The target was a DUF3024 domain-containing protein from Actinomycetes.

Target sequence: MKLANHEDIVQAIHDCREVVVEWRSQDDGGTIQRRRCAPMDYALSRRFHDQAPRYHFFDFESDSGWNHPLSLLSSQIERVEVLESTFDPAMFVTWDTRRSPWVLPRSTWGDHN

Starting minibinder sequence: SAGLTRREKIRLLLRFMKTDIAERYRGHPIIRLALRMYRQAKAAGATDAQKEELFDQLFDINPVDEDDLAALILRAQ

Predicted starting complex, target first:
């Protein structure tokens, strides 16, 4: 299911606005995690085969020590807050976004070939 | 896909990132991303399993033709 503020997230993708994602982690007994991310898409996953669309983010604040994608079911998400701060898609996109399998449009991201 | 599973393609990419040859291909947009992410994870002490998961996550969100990438890597070696 889409989040109540889904359209705000779509606009954040267009505007290259960072978001704060708060979610309930399955790995640690349901504690709330909170990370600054780039919003990327709302789409099916090629990693999970349950036919459930996920919100896809790029996590800038991972505890692992390296940045990585973060893909969450809406049922895992407590809140997505759109920030005034922006991200540069070139930090994690090195290809032409117009040829992406991404569902949500992002023509403002440009070419990064 | 003809001959390799997704998991096998990810492992092939990880092995390629470990070679000196990968640097020659940093003009390729996906290899450039993979090298950047590989180096961050390696510097942070990630295991091979963790690096495989990272590449699986990256290929969830990007437009990789996995068969074309695998073919490139095999030719390069």
């Amino acid at each position: 299911m889409k989040l109540a503020n889904h359209e705000d997230i779509v606009q954040a993708i267009h505007d290259c606005r960072e978001v704060v994602v708060e979610w309930r982690s399955q790995d640690d007994g349901g504690t709330i995690q909170r990370r600054r991310c780039a919003p990327m898409d709302y789409a099916l996953s090629r990693r999970f085969h349950d036919q459930a669309p996920r919100y896809h983010f790029f996590d800038f604040e991972s505890d692992s020590g390296w940045n990585h994608p973060l893909s969450l079911l809406s049922s895992q998400i407590e809140r997505v807050e759109v920030l005034e701060s922006t991200f540069d898609p070139a930090m994690f996109v090195t290809w032409d976004t117009r040829r992406s399998p991404w569902v949500l449009p992002r023509s403002t991201w440009g070419d990064h070939n | 896909s003809a001959g390799l599973t997704r998991r096998e393609k990810i492992r092939l990419l990880l092995r390629f990132m470990k070679t000196d040859i990968a640097e020659r291909y940093r003009g390729h947009p996906i290899i450039r991303l993979a090298l950047r992410m590989y180096r961050q994870a390696k510097a942070a002490g990630a295991t091979d399993a963790q690096k495989e998961e990272l590449f699986d996550q990256l290929f969830d969100i990007n437009p990789v033709d996995e068969d074309d990438l695998a073919a490139l890597i095999l030719r390069a070696q």

All structures and outcomes here were predicted by computation, and none was checked by experiment.

## Candidate 1

Two binder swaps came together: R to E at position 6 and A to M at position 46. R6, in helix 1, had grazed target R46, while A46, in a loop, had rested against target W66. With both swaps, the complex was predicted to form far less readily. No reliable bound arrangement emerged, so the two effects could not be separated. The starting design remained the current lead.

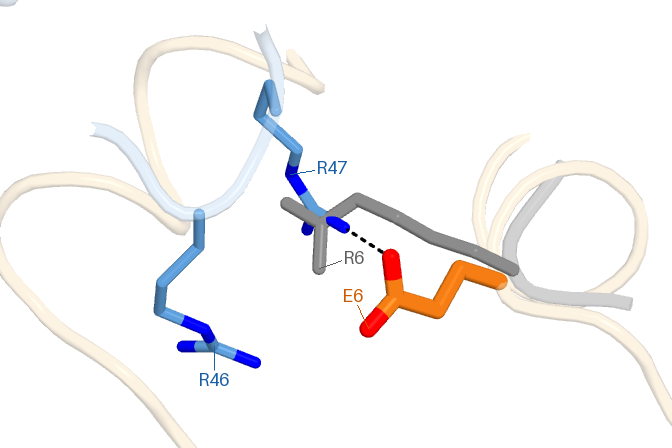
R to E at position 6 near target R46 and R47, with the old side chain gray, the new one orange and target residues blue. Here and below, any dashes link polar atoms that lie close in one sampled model; only those that persist from model to model count as bonds in the text.

## Candidate 2

The swap was N to H at position 62, a loop residue that had hydrogen-bonded through its backbone to target R46 and leaned on target W95. For this variant, the modelled interface bound about as well as before. Histidine kept both contacts, plausibly because a backbone bond depends little on the side chain. The swap was set aside.

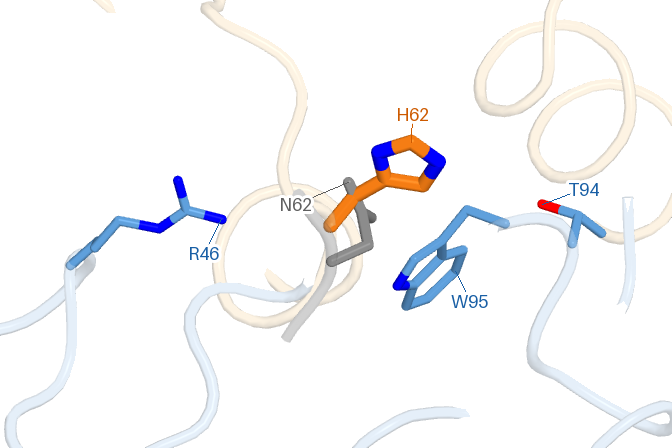
N to H at position 62, with target R46, T94 and W95.

## Candidate 3

Helix 3 received L to A at position 33 and R to M at position 36. L33 had nestled against target F92, T94 and W95, and R36 had hydrogen-bonded to the backbone of target M91. The pair was predicted to make the binder bind worse and was dropped.

Alanine reached only target T94, methionine merely brushed target M91 and T94, and binder L58 lost contact with target P69. Reduced hydrophobic burial and the missing hydrogen bond could each have contributed.

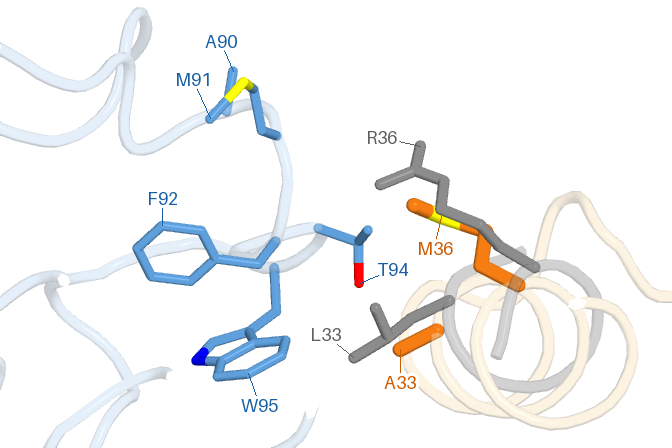
L to A at position 33 and R to M at position 36, with target A90, M91, F92, T94 and W95.

## Candidate 4

L to E at position 33 replaced the same leucine against target F92, T94 and W95, this time alone. With glutamate there, the complex was expected to form far less readily, and the current lead stood. The binder could not be placed with confidence. Burying a carboxylate beside two aromatic rings probably cost too much in lost hydration.

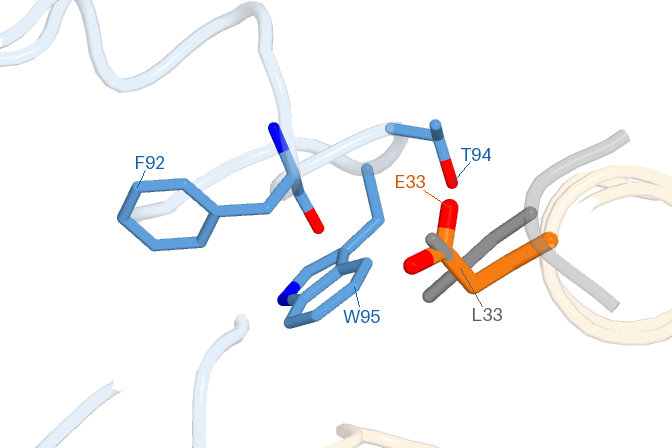
L to E at position 33, with target F92, T94 and W95.

## Candidate 5

Q to T at position 40 changed a helix 3 residue that had only skimmed target G65, W66 and N67. The computed interface bound much as before. Threonine settled against target W66, but this contact apparently offered no net advantage over glutamine. The swap was not carried forward.

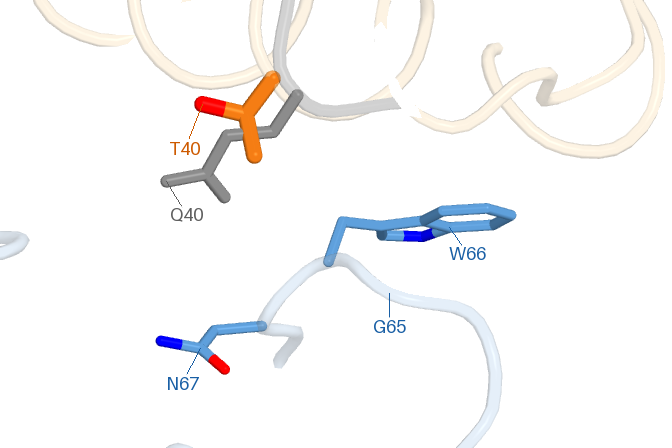
Q to T at position 40, with target G65, W66 and N67.

## Candidate 6

Helix 4 received L to I at position 58 and F to L at position 59. L58 had lain against target P69, and the backbone of F59 had hydrogen-bonded to target R46. Together, the swaps made the binder bind better in the prediction, and this candidate became the current lead.

Binder I58 only grazed target P69, while L59 kept the backbone bond. Nearby, binder I61 gained contact with target W95, and the backbone of binder V64 bonded to target R46. The end of the helix may have seated more favorably, though neither swap could be credited alone.

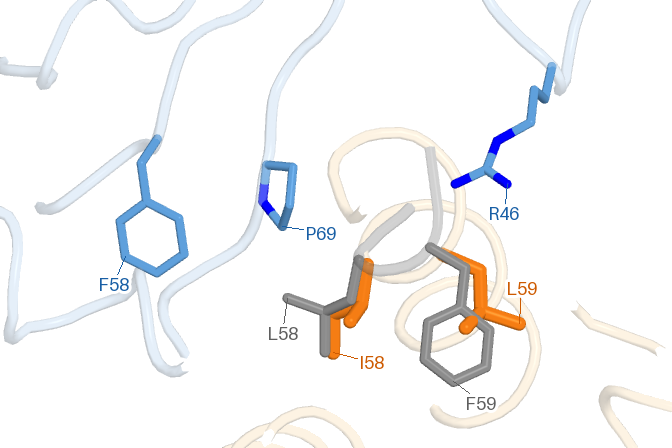
L to I at position 58 and F to L at position 59, with target R46, F58 and P69.

## Candidate 7

The swap was I to A at position 61, where the helix 4 isoleucine had sat among target M40, P69 and W95. After this change, the complex was predicted to form far less readily, so isoleucine stayed. No trustworthy placement was found. A lone methyl group was probably too small to span these three nonpolar side chains.

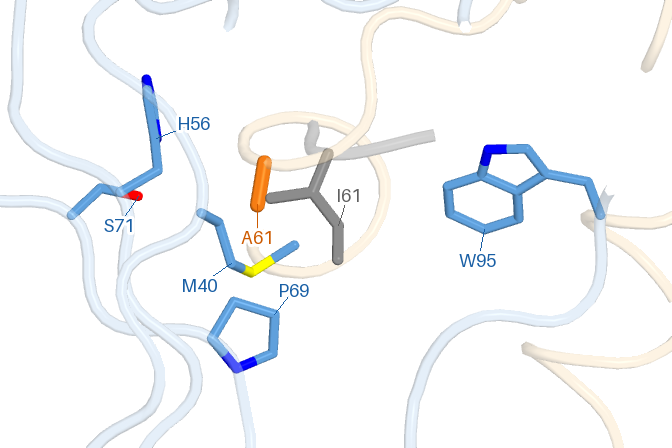
I to A at position 61, with target M40, H56, P69, S71 and W95.

## Candidate 8

A to K at position 44 altered a helix 3 residue that had touched target G65 and W66. For this variant, the modelled interface bound better, and it became the current lead, keeping I58 and L59.

Lysine retained both contacts, while binder V64 lost its backbone bond to target R46. The contacts did not explain the gain. Possibly the longer side chain covered more of the target loop or complemented the negative charge of target D63.

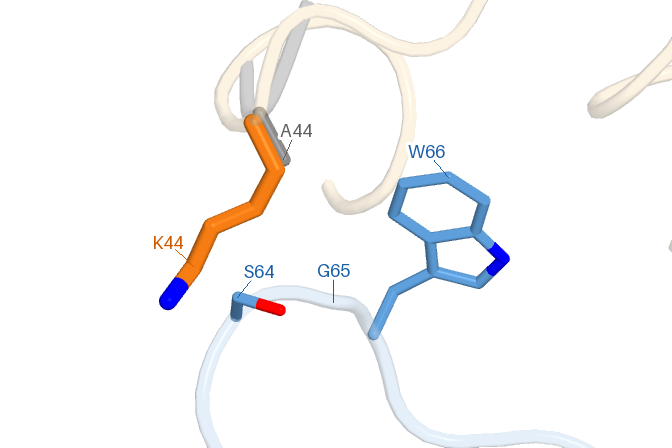
A to K at position 44, with target S64, G65 and W66.

## Candidate 9

The swap was L to F at position 54, in helix 4, where leucine had pressed against target W66 and H68. It was predicted to make the binder bind far worse and was discarded.

Phenylalanine met the same two residues, but binder L33 lost target F92 and binder M37 lost target N67. The larger, rigid ring may have nudged helix 3 out of position, disturbing its neighbors' contacts while preserving its own.

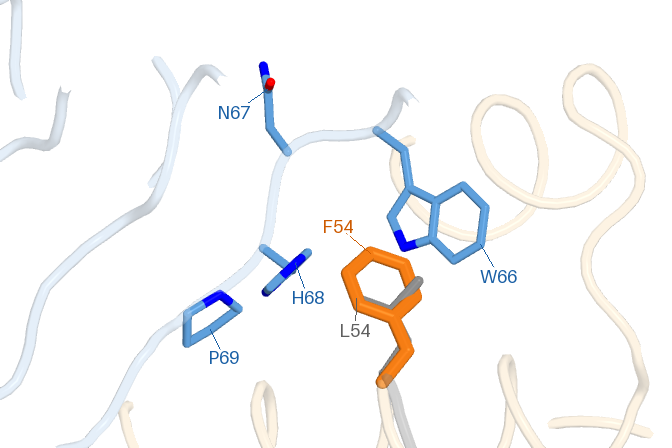
L to F at position 54, with target W66, N67, H68 and P69.

## Candidate 10

R to F at position 32 replaced a helix 3 arginine that had hydrogen-bonded to the backbone of target T94. With this swap, the complex was expected to form about as readily, leaving the current lead unchanged.

The ring lay against target T94 in place of the bond. Binder P29 no longer packed against that threonine, and binder L33 lost target F92. The new packing may have roughly offset the losses.

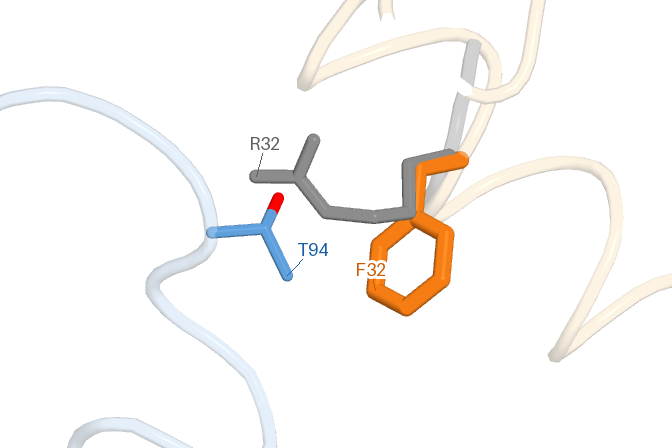
R to F at position 32, with target T94.

## Candidate 11

The swap was D to E at position 60, in helix 4. Aspartate had fitted against target S45 and R47, hydrogen-bonding to that serine and to the backbone of target R46. The variant's interface was predicted to bind worse, and aspartate was retained.

Glutamate kept those interactions, added packing against target R46 and H56, and bonded to the backbone of target R47. However, binder L59 lost its backbone bond to target R46, and binder R6 came close to the like-charged target R47. The extra methylene may have shifted the fit against this loop enough to outweigh the added contacts.

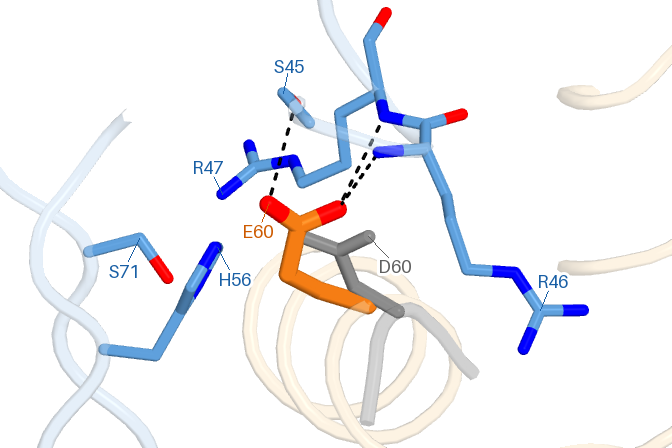
D to E at position 60, with target S45, R46, R47, H56 and S71.

## Candidate 12

This candidate combined K to P at position 44 with I to L at position 61. K44 had contacted target G65 and W66, and I61 had contacted target M40, P69 and W95. The pair made the binder bind far worse in the computation and was dropped.

No dependable complex emerged. Proline lacks a backbone amide hydrogen and could have distorted helix 3, while leucine's different branching could have fitted poorly. Neither swap was isolated.

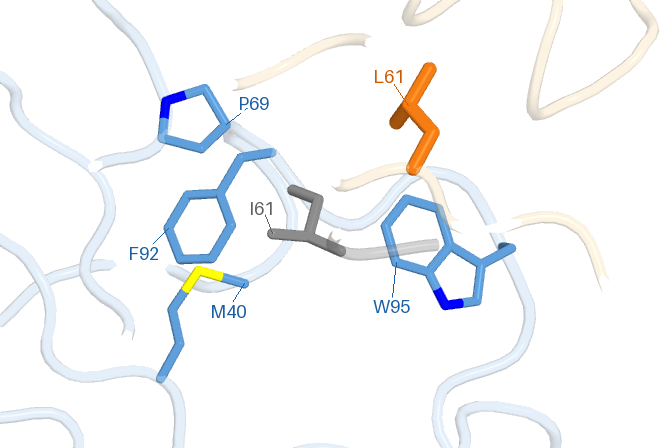
I to L at position 61, with the variant laid onto the earlier design's pose beside target M40, P69, F92 and W95.

## Candidate 13

I to W at position 61 again replaced the isoleucine lying among target M40, P69 and W95. With tryptophan, the complex was predicted to form about as readily, so the current lead stood.

The indole kept target M40 and W95, gave up P69, and reached target F92 and W102. Binder Q57 gained a hydrogen bond to the backbone of target P69. This hydrophobic site seemed to need bulk and to have room for more, without rewarding the excess.

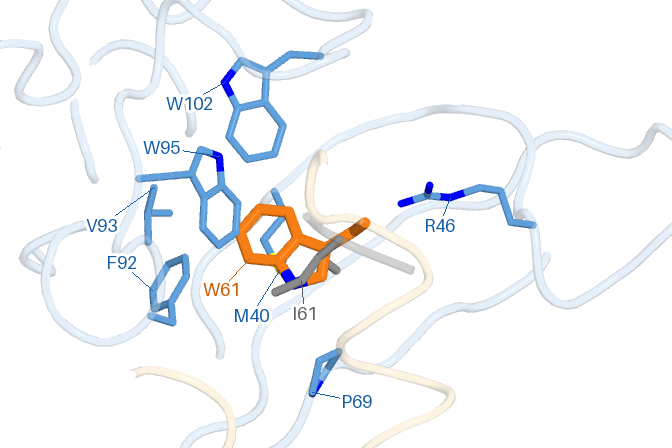
I to W at position 61, with target residues including M40, P69, F92, W95 and W102.

## Candidate 14

The swap was D to K at position 60, replacing the aspartate that had engaged target S45, R46 and R47. For this variant, the interface was expected to bind far worse, and the swap was rejected. The binder's position was left uncertain. Lysine probably brought a repelling charge to the two target arginines, and it could not accept hydrogen bonds as the carboxylate had.

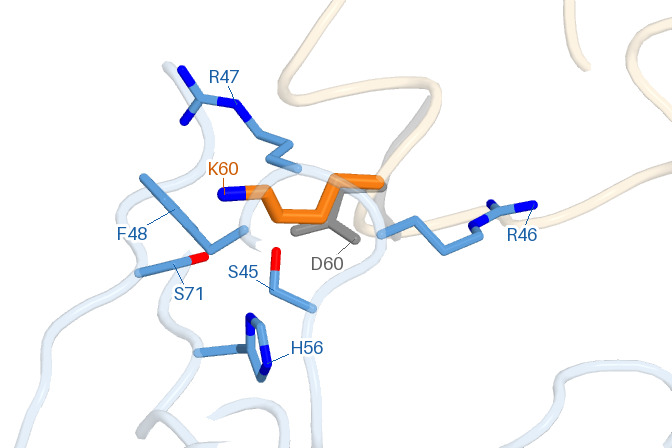
D to K at position 60, with the variant laid onto the earlier design's pose beside target S45, R46, R47, F48, H56 and S71.

## Candidate 15

P to L at position 29 changed a helix 3 proline that had rested on target T94 and W95 and bonded through its backbone to T94. The swap was predicted to make the binder bind far worse, so proline stayed.

Leucine scarcely reached target T94. Binder I30 lost target W95, and binder R32 and L33 lost their respective bond and packing with target T94. Proline's compact, constrained ring may have positioned this whole stretch.

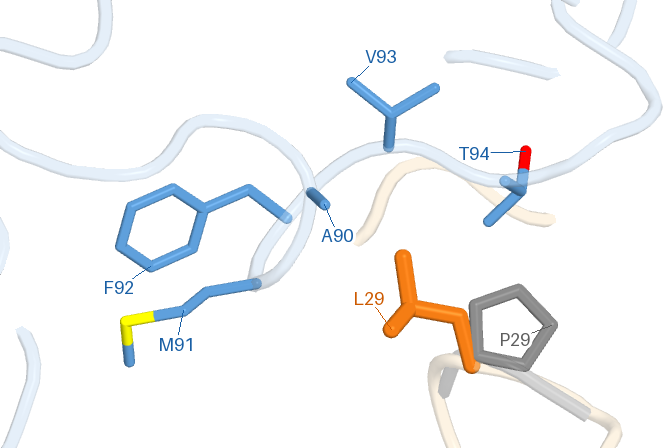
P to L at position 29, with the old binder laid onto the new pose beside target A90, M91, F92, V93 and T94.

## Candidate 16

N to H at position 62 returned, now alongside binder K44, I58 and L59. The asparagine had still touched target W95 and bonded through its backbone to target R46. With histidine, the complex was predicted to form more readily, and this became the current lead.

Both contacts persisted, while binder P29 lost its packing against target T94 and W95, and binder I30 lost W95. These changes did not account for the gain. Since the same swap had been neutral in candidate 2, its value may have depended on the intervening swaps.

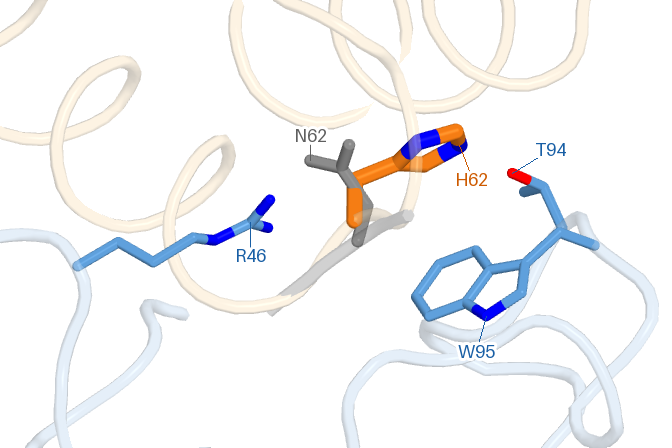
N to H at position 62, with target R46, T94 and W95.

## Candidate 17

The swaps were R to D at position 36 and I to V at position 61. R36 had hydrogen-bonded to the backbones of target A90 and M91, and I61 had touched target M40, P69 and W95. The modelled interface bound far worse, and neither swap was kept.

Aspartate made no lasting target contact, and valine no longer reached target W95. Binder M37 shifted from target N67 to H68, and binder D60 stopped packing against target R46. Binder K44 gained a bond to the backbone of target S62, and binder I58 gained packing with target P69. Both swaps plausibly hurt, since a carboxylate cannot donate hydrogen bonds to backbone carbonyls and valine fills less space, but their shares remained unresolved.

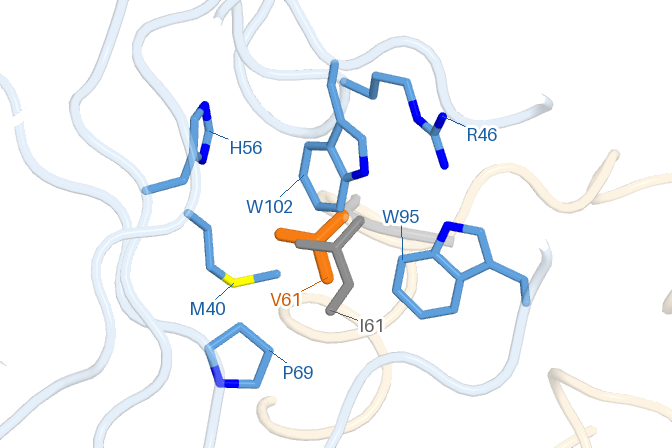
I to V at position 61, with target M40, R46, H56, P69, W95 and W102.

## Candidate 18

A to V at position 46 changed the loop alanine that had rested against target W66. The swap was predicted to make the binder bind far worse, and the current lead stood.

Valine still touched target W66, but binder A41 and K44 lost that ring, and binder M37 lost target N67. Binder Q57 gained contact with target R47. The added bulk probably crowded the tryptophan away from its other partners, a reading also compatible with the methionine in candidate 1.

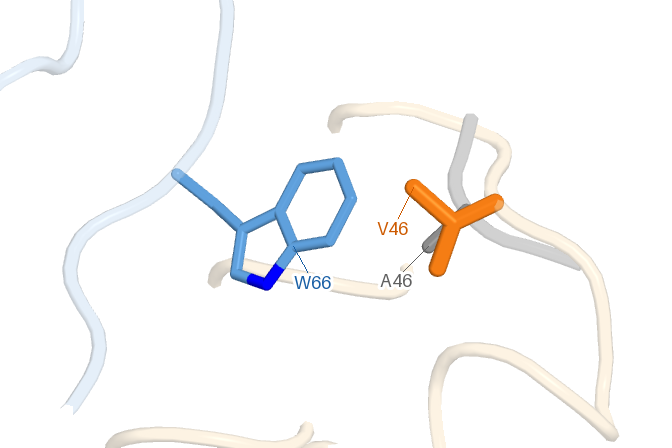
A to V at position 46, with target W66.

## Final design and target preferences

Candidate 16 was the best overall, with a confidently modelled interface and far better predicted binding than the starting design. It carried A to K at position 44, L to I at position 58, F to L at position 59 and N to H at position 62.

Final sequence: SAGLTRREKIRLLLRFMKTDIAERYRGHPIIRLALRMYRQAKAKGATDAQKEELFDQILDIHPVDEDDLAALILRAQ

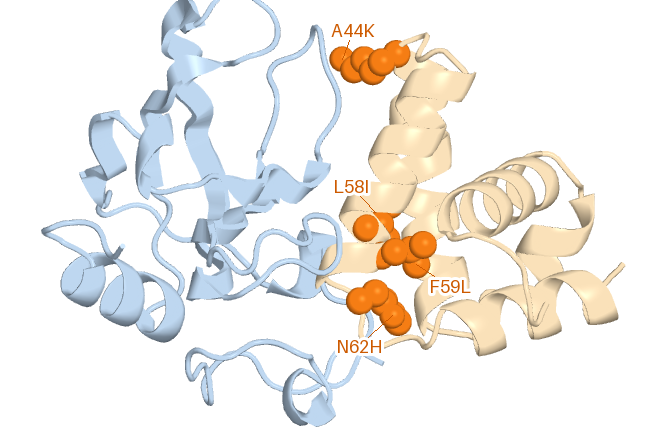
The whole final complex, with the target pale blue, the binder pale orange and side chains that differ from the start as orange spheres.

The predictions favored nonpolar side chains against the target's hydrophobic patch: leucine at binder position 33 against target F92 and T94, and isoleucine or tryptophan at 61 against target M40 and W95. Along the adjoining target loop, they favored proline at binder position 29, while position 32 tolerated arginine or phenylalanine. Binder R36 supplied hydrogen bonds to the target backbone, though it was never changed alone.

Around target W66, the preferred binder residues were a small alanine at 46, leucine at 54 and lysine at 44, with glutamine or threonine serving at 40. At the basic target loop from S45 to R47, the predictions favored a short acidic side chain at binder position 60. Binder E53 and D56 formed salt bridges there, and the backbones of L59 and H62 added hydrogen bonds. Binder I58 and L59 were favored as a pair, and H62 only once the other retained swaps were present.

The binder changes to avoid, by these predictions, were a negative charge at 33, a longer or positive side chain at 60, alanine at 61, leucine at 29 and extra bulk at 46 or 54. A swap that kept or added contacts of its own could still weaken modelled binding, apparently by disturbing the fit of its neighbors.